A minibinder against a NifU family SUF system FeS assembly protein

The starting design was an 88-residue minibinder with three helices, the second of which lay against the target, a NifU family SUF system FeS assembly protein from Lactobacillaceae. All structures and outcomes below were computed, and none was tested by experiment.

Target sequence: MVLDHAQHPHHKGEISQVTQKVTLHNPSCGDDIQVFICVAQNQISEISFEGQGCTISQASASMMTDVLQGNSVSQALSQCEAFFALTMGKAIAENQKEALGDAAVLGSLAEFPMRIKCATLAWHAAKMALEGTLK

Starting binder sequence: SYTIEELVEDLEDLMKKLEERLEAGASLLKIEILAVAIKSRIEEIRYALREYADDEEVSKEEREKIAKMLDKHEKIIEEVLEKVKKNQ

Modelled complex:
């Protein structure tokens, strides 16, 4: 599952009509993730990513695009917060975990003593892009 | 952020955890997630060797030793991930 997302990413590439684009760089590991969103009628009509990164960051970005696609901006922001809580080992509601789809499996990264920051980079970029649509 | 030495120590701990999960017969998903986490840590250490080894005063001899260790672990991880892929 995780390796398949990294090797065969969903929604990787630029999109034709971009409402917001955010690029984030992680200087600790050299990950560089761009997230592109198109918001129409207060919903994410299209979301994609580009960039370079470790296996987990690419897999997480692929899962993120599947989770957020088609949702309202406010629901997508809530999903980002649920993912951050999950990867930090915080309890989340069962319906929040279900809304994370395949990304919920990355919750097991919270058990590792040294946090794997690359798992959240794409979700941070998506959050910033979504917040940009509210201005 | 973590130093190269801290990242290497964490990698060794993760490799021990992987060996324990393999011996215990853990689920393929638990093995996959840990193996992918190790793969990402290896990638992070390689990046740090390129970008920060001078700043952390890591000798050329030590850089070569770490690079060889990463290659060894990467081969193990690739074999593990290949077995996981075949049993899906």
């Amino acid at each position: 599952m995780v390796l398949d997302h990294a090797q065969h990413p969903h929604h990787k590439g630029e999109i034709s009509q971009v409402t917001q684009k955010v690029t984030l760089h992680n200087p600790s590991c050299g990950d560089d993730i761009q997230v592109f969103i198109c918001v129409a009628q207060n919903q994410i009509s299209e979301i994609s990513f580009e960039g370079q990164g470790c296996t987990i960051s690419q897999a997480s970005a692929s899962m993120m695009t599947d989770v957020l696609q088609g949702n309202s901006v406010s629901q997508a922001l809530s999903q980002c917060e649920a993912f951050f809580a999950l990867t930090m080992g915080k309890a989340i509601a069962e319906n929040q975990k279900e809304a994370l789809g395949d990304a919920a499996v990355l919750g097991s990264l919270a058990e590792f003593p040294m946090r794997i920051k690359c798992a959240t980079l794409a979700w941070h970029a998506a959050k910033m892009a979504l917040e940009g649509t509210l201005k | 952020s973590y130093t190269i030495e801290e990242l290497v120590e964490d990698l060794e701990d993760l490799m021990k955890k992987l060996e324990e999960r393999l011996e215990a017969g853990a689920s393929l998903l638990k093995i996959e997630i840990l193996a992918v986490a190790i793969k990402s840590r290896i990638e992070e250490i390689r990046y740090a060797l390129r970008e920060y080894a001078d700043d952390e005063e890591v000798s050329k001899e030590e850089r070569e030793k770490i690079a060889k260790m990463l290659d060894k672990h990467e081969k193990i991880i690739e074999e593990v991930l290949e077995k996981v892929k075949k049993n899906q």

Along binder helix 2, Glu32 hydrogen-bonded to the target's N-terminal backbone, Ile33 rested on target Val105 and Leu109, Ser40 and Glu43 met target Cys54 to Ile56, and Tyr47 covered target Ser28 to Gly30. Helix 1 reached target Glu111, Phe112 and Met114. Residues belong to the binder unless marked as the target's.

Mutant 1. What methionine in place of Leu14, valine in place of Ile33 and alanine in place of Glu44 did was boost predicted binding. Val33 kept hold of target Val105 and Leu109, and Ala44 of target Cys29, while Met14 only grazed target Phe112 and Arg115. Glu32 and Val36 gained packing against the target's N-terminus, suggesting that smaller side chains let helix 2 settle closer. This mutant became the running best.

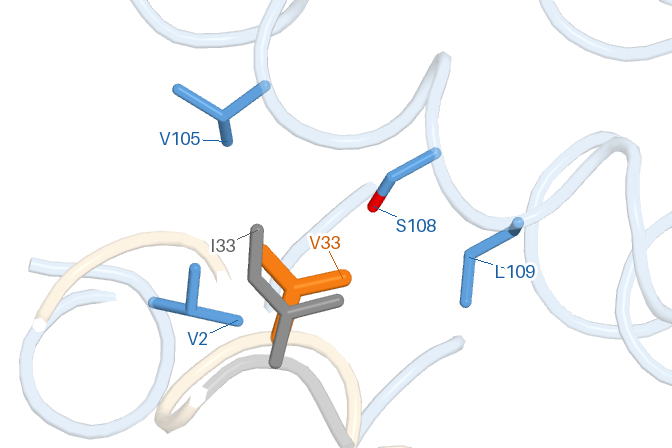
Valine (orange) in place of Ile33 (gray), with target Val2, Val105, Ser108 and Leu109 in blue. The close-ups each come from a single predicted structure, whose polar contacts are dashed; the text goes by what most predictions agree on, which may be fewer bonds.

Mutant 2. Assessed with leucine in place of Lys39 and glycine in place of Ala44, the mutant was predicted to bind about as strongly as the running best. Contacts with target Thr55 and Cys29, respectively, both faded, so neither seemed essential. The swaps were not kept.

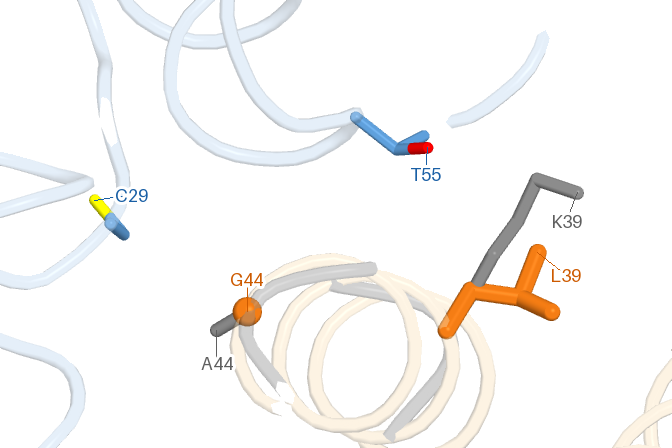
Leucine in place of Lys39 and glycine in place of Ala44, with target Cys29 and Thr55.

Mutant 3. Alanine in place of Tyr2 and threonine in place of Ser40 were flagged for a large predicted affinity loss. Ala2 largely let go of target Met114. Ser40 had hydrogen-bonded to the backbone of target Thr55 and Ile56, but Thr40 kept only the latter bond, perhaps because its extra methyl group displaced the hydroxyl. Both swaps were dropped.

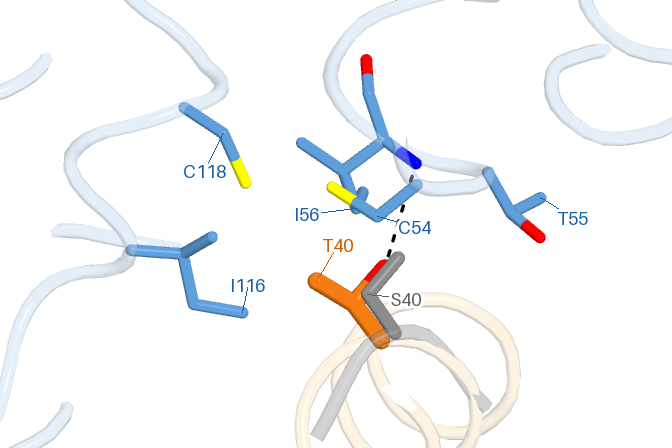
Threonine in place of Ser40, with target Cys54, Thr55 and Ile56.

Mutant 4. Set against the running best, the mutant with lysine in place of Glu32, phenylalanine in place of Leu34 and isoleucine in place of Ala37 had far weaker computed binding. It could not be placed reliably on the target, so its contacts were unknown. Reversing the charge beside the target's N-terminus, or adding bulk near target Phe112 and Ile56, may have been responsible. The running best stood.

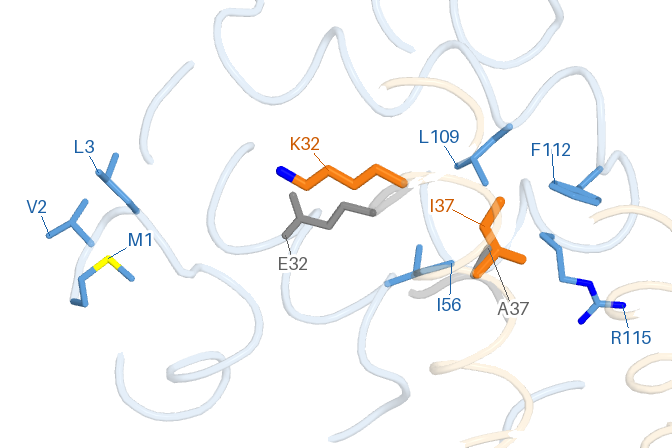
Isoleucine in place of Ala37 and lysine in place of Glu32, with target Met1 to Leu3, Ile56, Leu109, Phe112 and Arg115.

Mutant 5. With threonine in place of Arg41 and proline in place of Ala53, the binder ranked above the running best in predicted binding. Arg41 had leaned on target Met114 but put a positive charge near target Arg115. Thr41 hydrogen-bonded to that arginine instead, plausibly turning repulsion into attraction. Loop position 53 made no lasting contact before or after, and Tyr52 lost its bond to the backbone of target Pro27. Both swaps were carried forward.

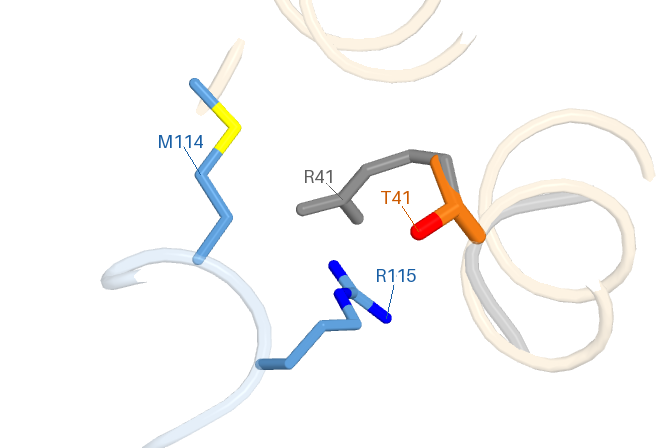
Threonine in place of Arg41, with target Met114 and Arg115.

Mutant 6. With lysine in place of Arg21, isoleucine in place of Val33 and lysine in place of Ser40, the modelled binder appeared to bind far less tightly. No dependable bound arrangement emerged. Arg21 had formed a salt bridge with target Glu111, which lysine could in principle retain, and Ile33 had fitted in the starting design. Suspicion therefore fell on the long, charged Lys40 in serine's snug site. None was kept.

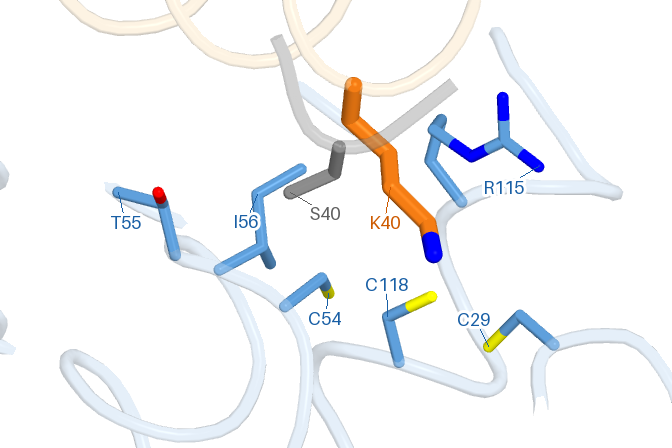
Lysine in place of Ser40, with target Cys54, Thr55, Ile56 and Arg115.

Mutant 7. The effect of proline in place of Tyr2, glutamine in place of Leu7, isoleucine in place of Leu29 and glutamine in place of Glu43 was to raise predicted affinity. The contacts did not explain why, as each position kept its partners. Gln43, for instance, still touched target Cys54 and hydrogen-bonded to target Thr55, now without a charge. All four swaps entered the running best.

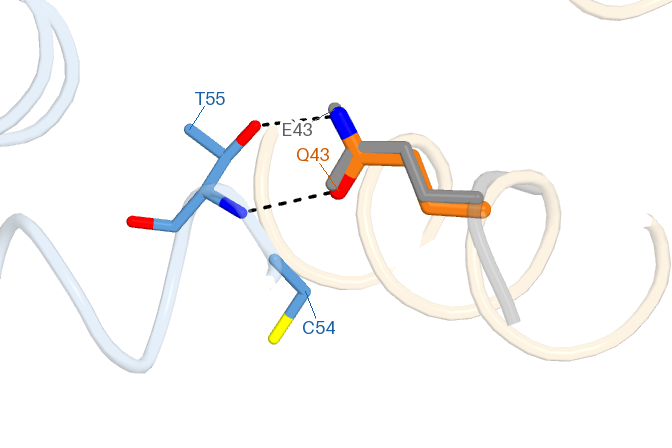
Glutamine in place of Glu43, with target Cys54 and Thr55.

Mutant 8. Binding was assessed for phenylalanine in place of Met14 and glutamine in place of Val33, and was predicted to be far weaker than in the running best. Phe14 stayed on target Phe112, but Gln33 left target Val105 and Leu109 for target Ser108, and Ile29 also lost target Val105. A polar amide probably suited this hydrophobic patch poorly. The pair was discarded.

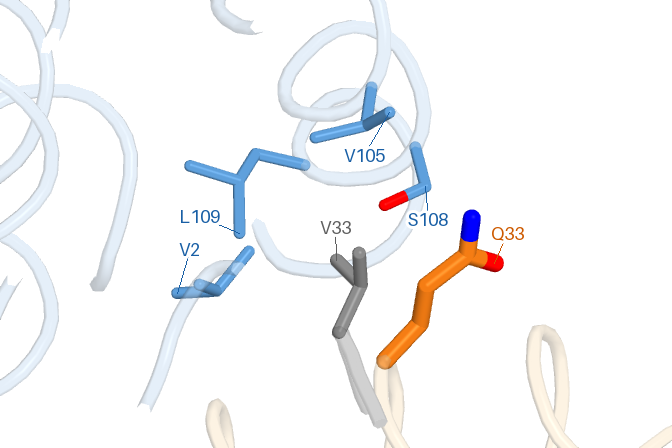
Glutamine in place of Val33, with target Val2, Val105, Ser108 and Leu109.

Mutant 9. Tryptophan in place of Glu6 and asparagine in place of Glu32 were flagged for a predicted drop in affinity. Glu32 had hydrogen-bonded along the backbone of target Met1, Val2 and Leu3, whereas the shorter, neutral Asn32 reached only target Val2. Position 6 still just brushed target Met114, on which Pro2 and Asp10 no longer rested. Neither swap was retained.

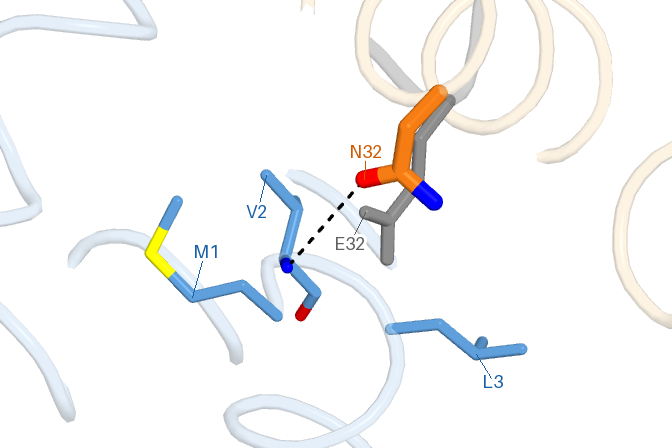
Asparagine in place of Glu32, with target Met1, Val2 and Leu3.

Mutant 10. Versus the running best, the mutant with tyrosine in place of Ala44 and isoleucine in place of Tyr47 was expected to bind more weakly. Tyr44 remained on target Cys29, but Ile47 lost the contact that the flat aromatic ring had made with target Ser28 to Gly30, a likely cost. The running best was unchanged.

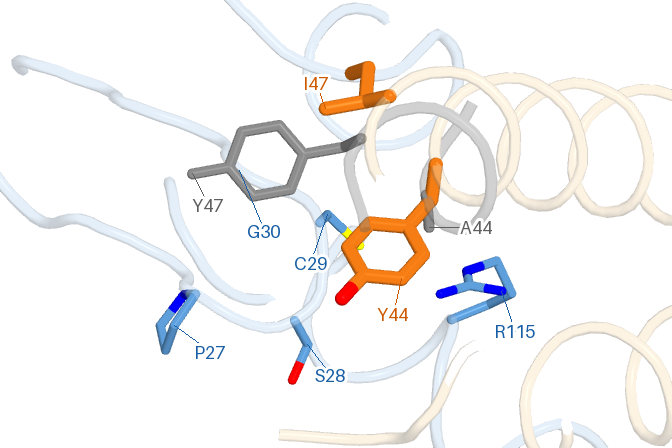
Tyrosine in place of Ala44 and isoleucine in place of Tyr47, with target Pro27 to Gly30 and Arg115.

Mutant 11. With threonine in place of Glu6, methionine in place of Gln7, valine in place of Leu34 and alanine in place of Leu81, the binder ranked below the running best in computed affinity. Met7 gained packing on target Met114 as Thr6 drew away, and Val34 kept target Phe112. Ala81 scarcely reached target Leu3, though Glu32 and Val36 now lay against it. These mixed changes gave no clear cause, and none was kept.

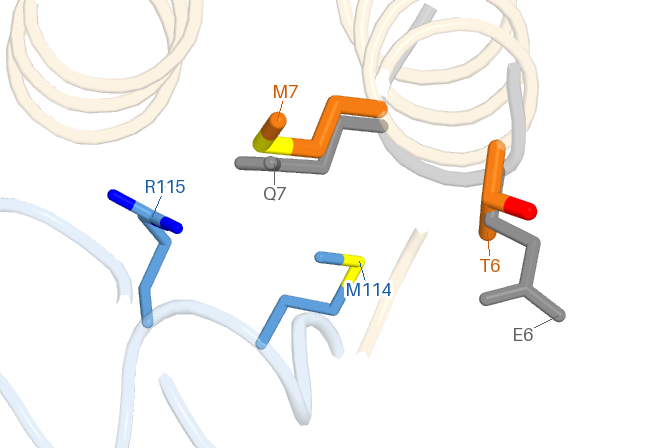
Methionine in place of Gln7 and threonine in place of Glu6, with target Met114 and Arg115.

Mutant 12. With tyrosine in place of Glu6 and proline in place of Ser40, the binder was predicted to bind much less tightly. Tyr6 found no stable partner. Pro40 lost serine's bonds to the backbone of target Thr55 and Ile56 and may have distorted helix 2, since Glu32 also loosened its grip. Both swaps were rejected.

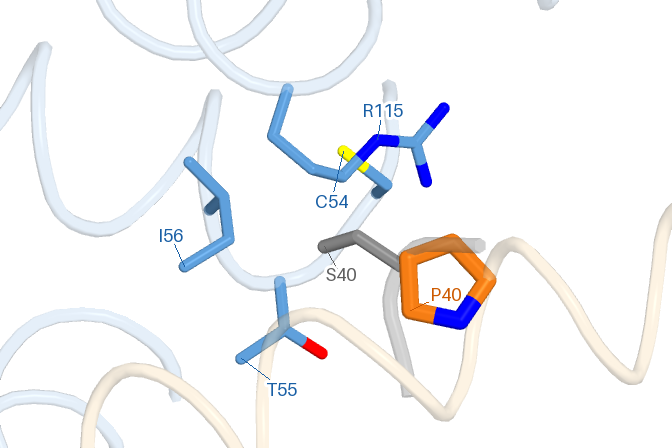
Proline in place of Ser40, with target Cys54, Thr55, Ile56 and Arg115.

Mutant 13. What glutamate in place of Asp10, arginine in place of Lys17, methionine in place of Leu34 and tryptophan in place of Ser40 did was sharply reduce predicted binding. Glu10 and Arg17 gained salt bridges to target Arg115 and Glu111, respectively, and Met34 also reached the latter. However, Trp40 lost serine's hydrogen bonds and Glu32 partly released the target's N-terminus, as if the bulky ring had wedged the helix away. The set was dropped.

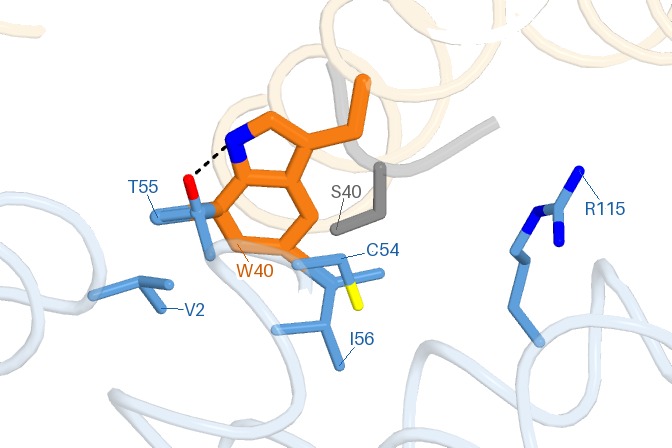
Tryptophan in place of Ser40, with target Val2, Cys54 to Ile56 and Arg115.

Mutant 14. Assessed with alanine in place of Val36, leucine in place of Lys39 and serine in place of Glu56, the mutant roughly matched the running best in predicted binding. Ala36 kept target Ile56 but gave up target Val2 and Thr55, Leu39 only skimmed the surface, and binder position 56 stayed out of contact. The lost packing seemed dispensable, but the swaps were not adopted.

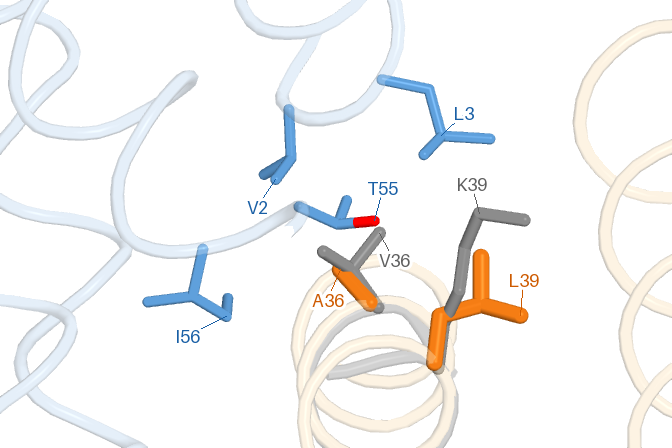
Alanine in place of Val36 and leucine in place of Lys39, with target Val2, Leu3, Thr55 and Ile56.

Mutant 15. Leucine in place of Arg21, valine in place of Ile29, proline in place of Val33 and phenylalanine in place of Tyr52 were flagged for a steep fall in computed affinity. Leu21 lost the salt bridge to target Glu111, though Lys17 formed one instead. Val29 slipped off target Met1, and position 52 remained unengaged. Pro33 kept valine's partners but may have bent the helix, as Ser40 lost its bond to target Thr55. None was carried forward.

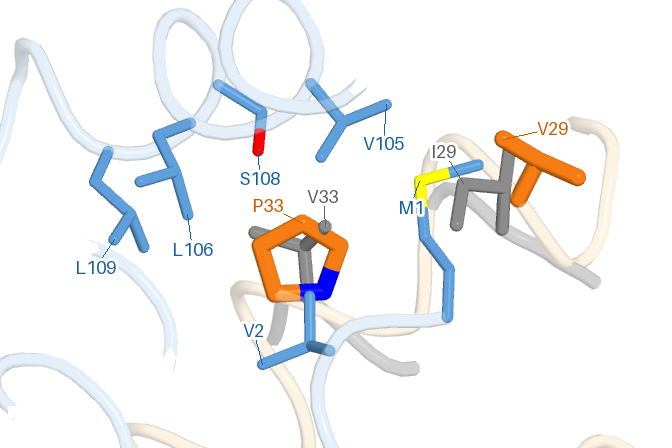
Proline in place of Val33 and valine in place of Ile29, with target Met1, Val2, Val105 and Leu109.

Mutant 16. Compared with the running best, tryptophan in place of Pro2, leucine in place of Gln43, valine in place of Ala44 and phenylalanine in place of Tyr47 gave weaker modelled binding. Positions 2 and 44 kept their partners. Leu43 could not supply glutamine's hydrogen bonds to target Thr55, and Phe47 lost target Ser28; either could have mattered. The swaps were set aside.

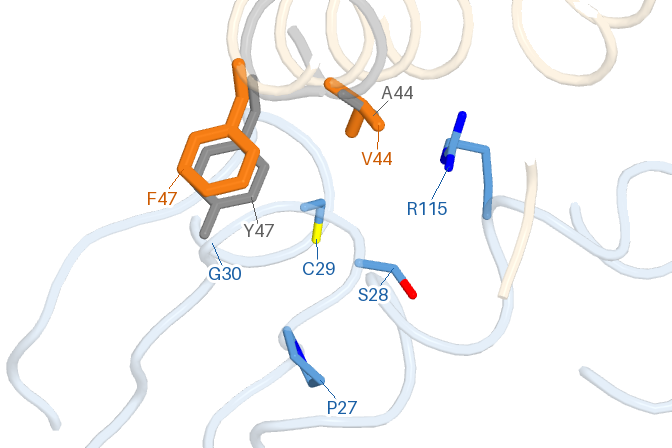
Phenylalanine in place of Tyr47 and valine in place of Ala44, with target Pro27 to Gly30 and Arg115.

Mutant 17. With leucine in place of both Met14 and Lys39, serine in place of Ala44 and alanine in place of Lys85, the binder ranked about level with the running best in predicted affinity. Leu14 and Ser44 preserved contact with target Phe112 and Cys29, and position 85 stayed off the interface. Leu39 eased off target Thr55, Lys17 left target Phe112 and Thr41 lost its bond to target Arg115, without evident net cost. The running best stayed.

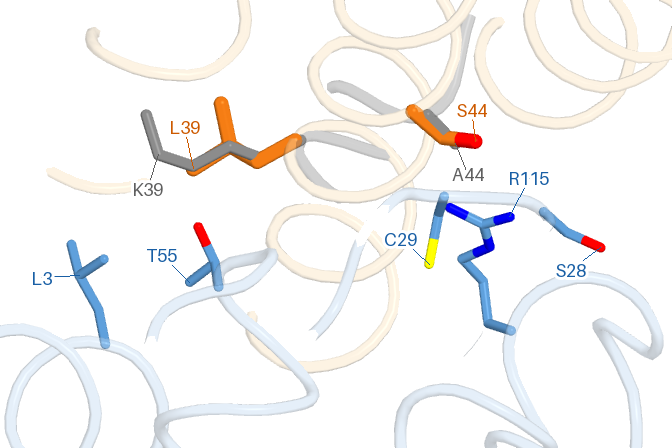
Serine in place of Ala44 and leucine in place of Lys39, with target Leu3, Ser28, Cys29, Thr55 and Arg115.

Mutant 18. With lysine in place of Ile29, leucine in place of Ser40 and threonine in place of Tyr47, the modelled binder appeared to bind far less tightly. Lys29 lost target Val105, Leu40 touched target Cys54 and Ile56 without serine's hydrogen bonds, and Thr47 left target Ser28 to Gly30. Losses all along helix 2 probably added up, and the swaps were discarded.

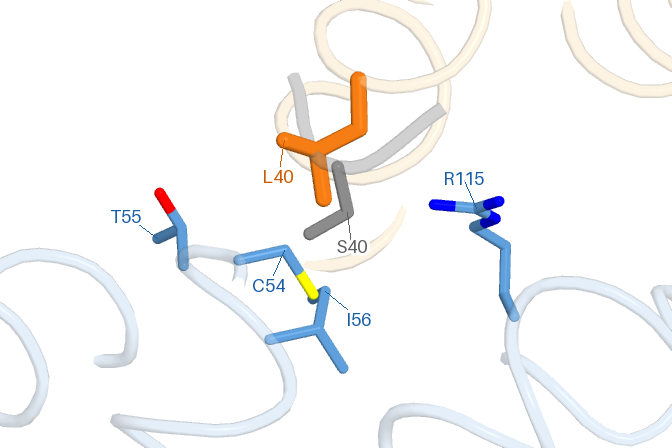
Leucine in place of Ser40, with target Cys54, Thr55, Ile56 and Arg115.

Mutant 19. What glutamate in place of both Gln43 and Ala44 did was reduce predicted binding. Glu43 kept the hydrogen bonds to target Thr55 but lost target Cys54, while Glu44 stayed on target Cys29 and added a salt bridge to target Arg115. Partly burying neighbouring negative charges may have cost more than the bridge returned. Neither swap was kept.

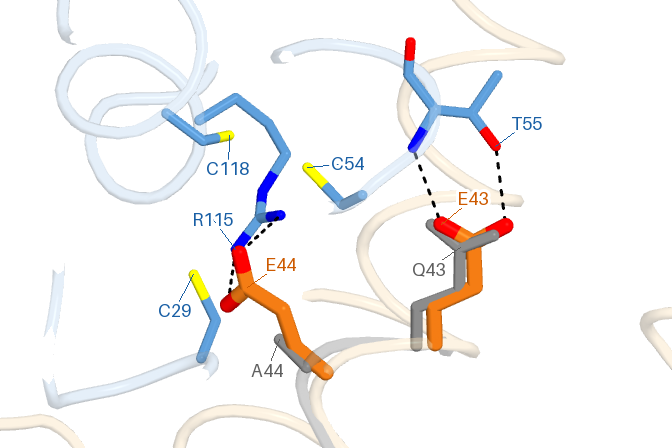
Glutamate in place of Ala44 and Gln43, with target Cys29, Cys54, Thr55, Arg115 and Cys118.

The best design overall was mutant 7, which also carried the swaps of mutants 1 and 5 and was predicted to bind far better than the start.

Final binder sequence: SPTIEEQVEDLEDMMKKLEERLEAGASLIKIEVLAVAIKSTIQAIRYALREYPDDEEVSKEEREKIAKMLDKHEKIIEEVLEKVKKNQ

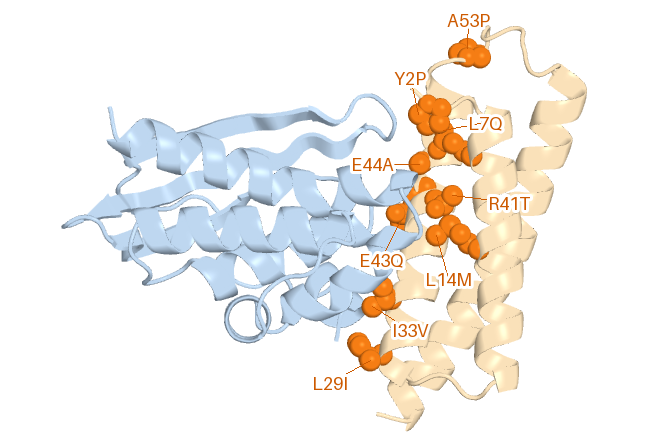
The final complex, with the target pale blue, the binder pale orange and side chains that differ from the start as orange spheres.

Because swaps always came in groups, preferences at single positions were inferred. The predictions most consistently favored serine at binder position 40, small enough to sit against target Cys54 and bond to the backbone of target Thr55 and Ile56; every mutant replacing it fared far worse. They also favored glutamate at 32 for the target's N-terminal backbone, a compact hydrophobic residue at 33 for target Val105 and Leu109, a hydrogen-bonding glutamine at 43 for target Thr55, and tyrosine at 47 over target Ser28 to Gly30. A neutral residue at 41 beside target Arg115 and a small one at 44 completed the preferred face, while positions 14, 36 and 39 tolerated some change.

The predictions disfavored proline within helix 2, added bulk at 40, a polar side chain at 33 and paired acids at 43 and 44. Extra salt bridges to target Glu111 or Arg115 did not rescue mutants that had lost the central hydrogen bonds.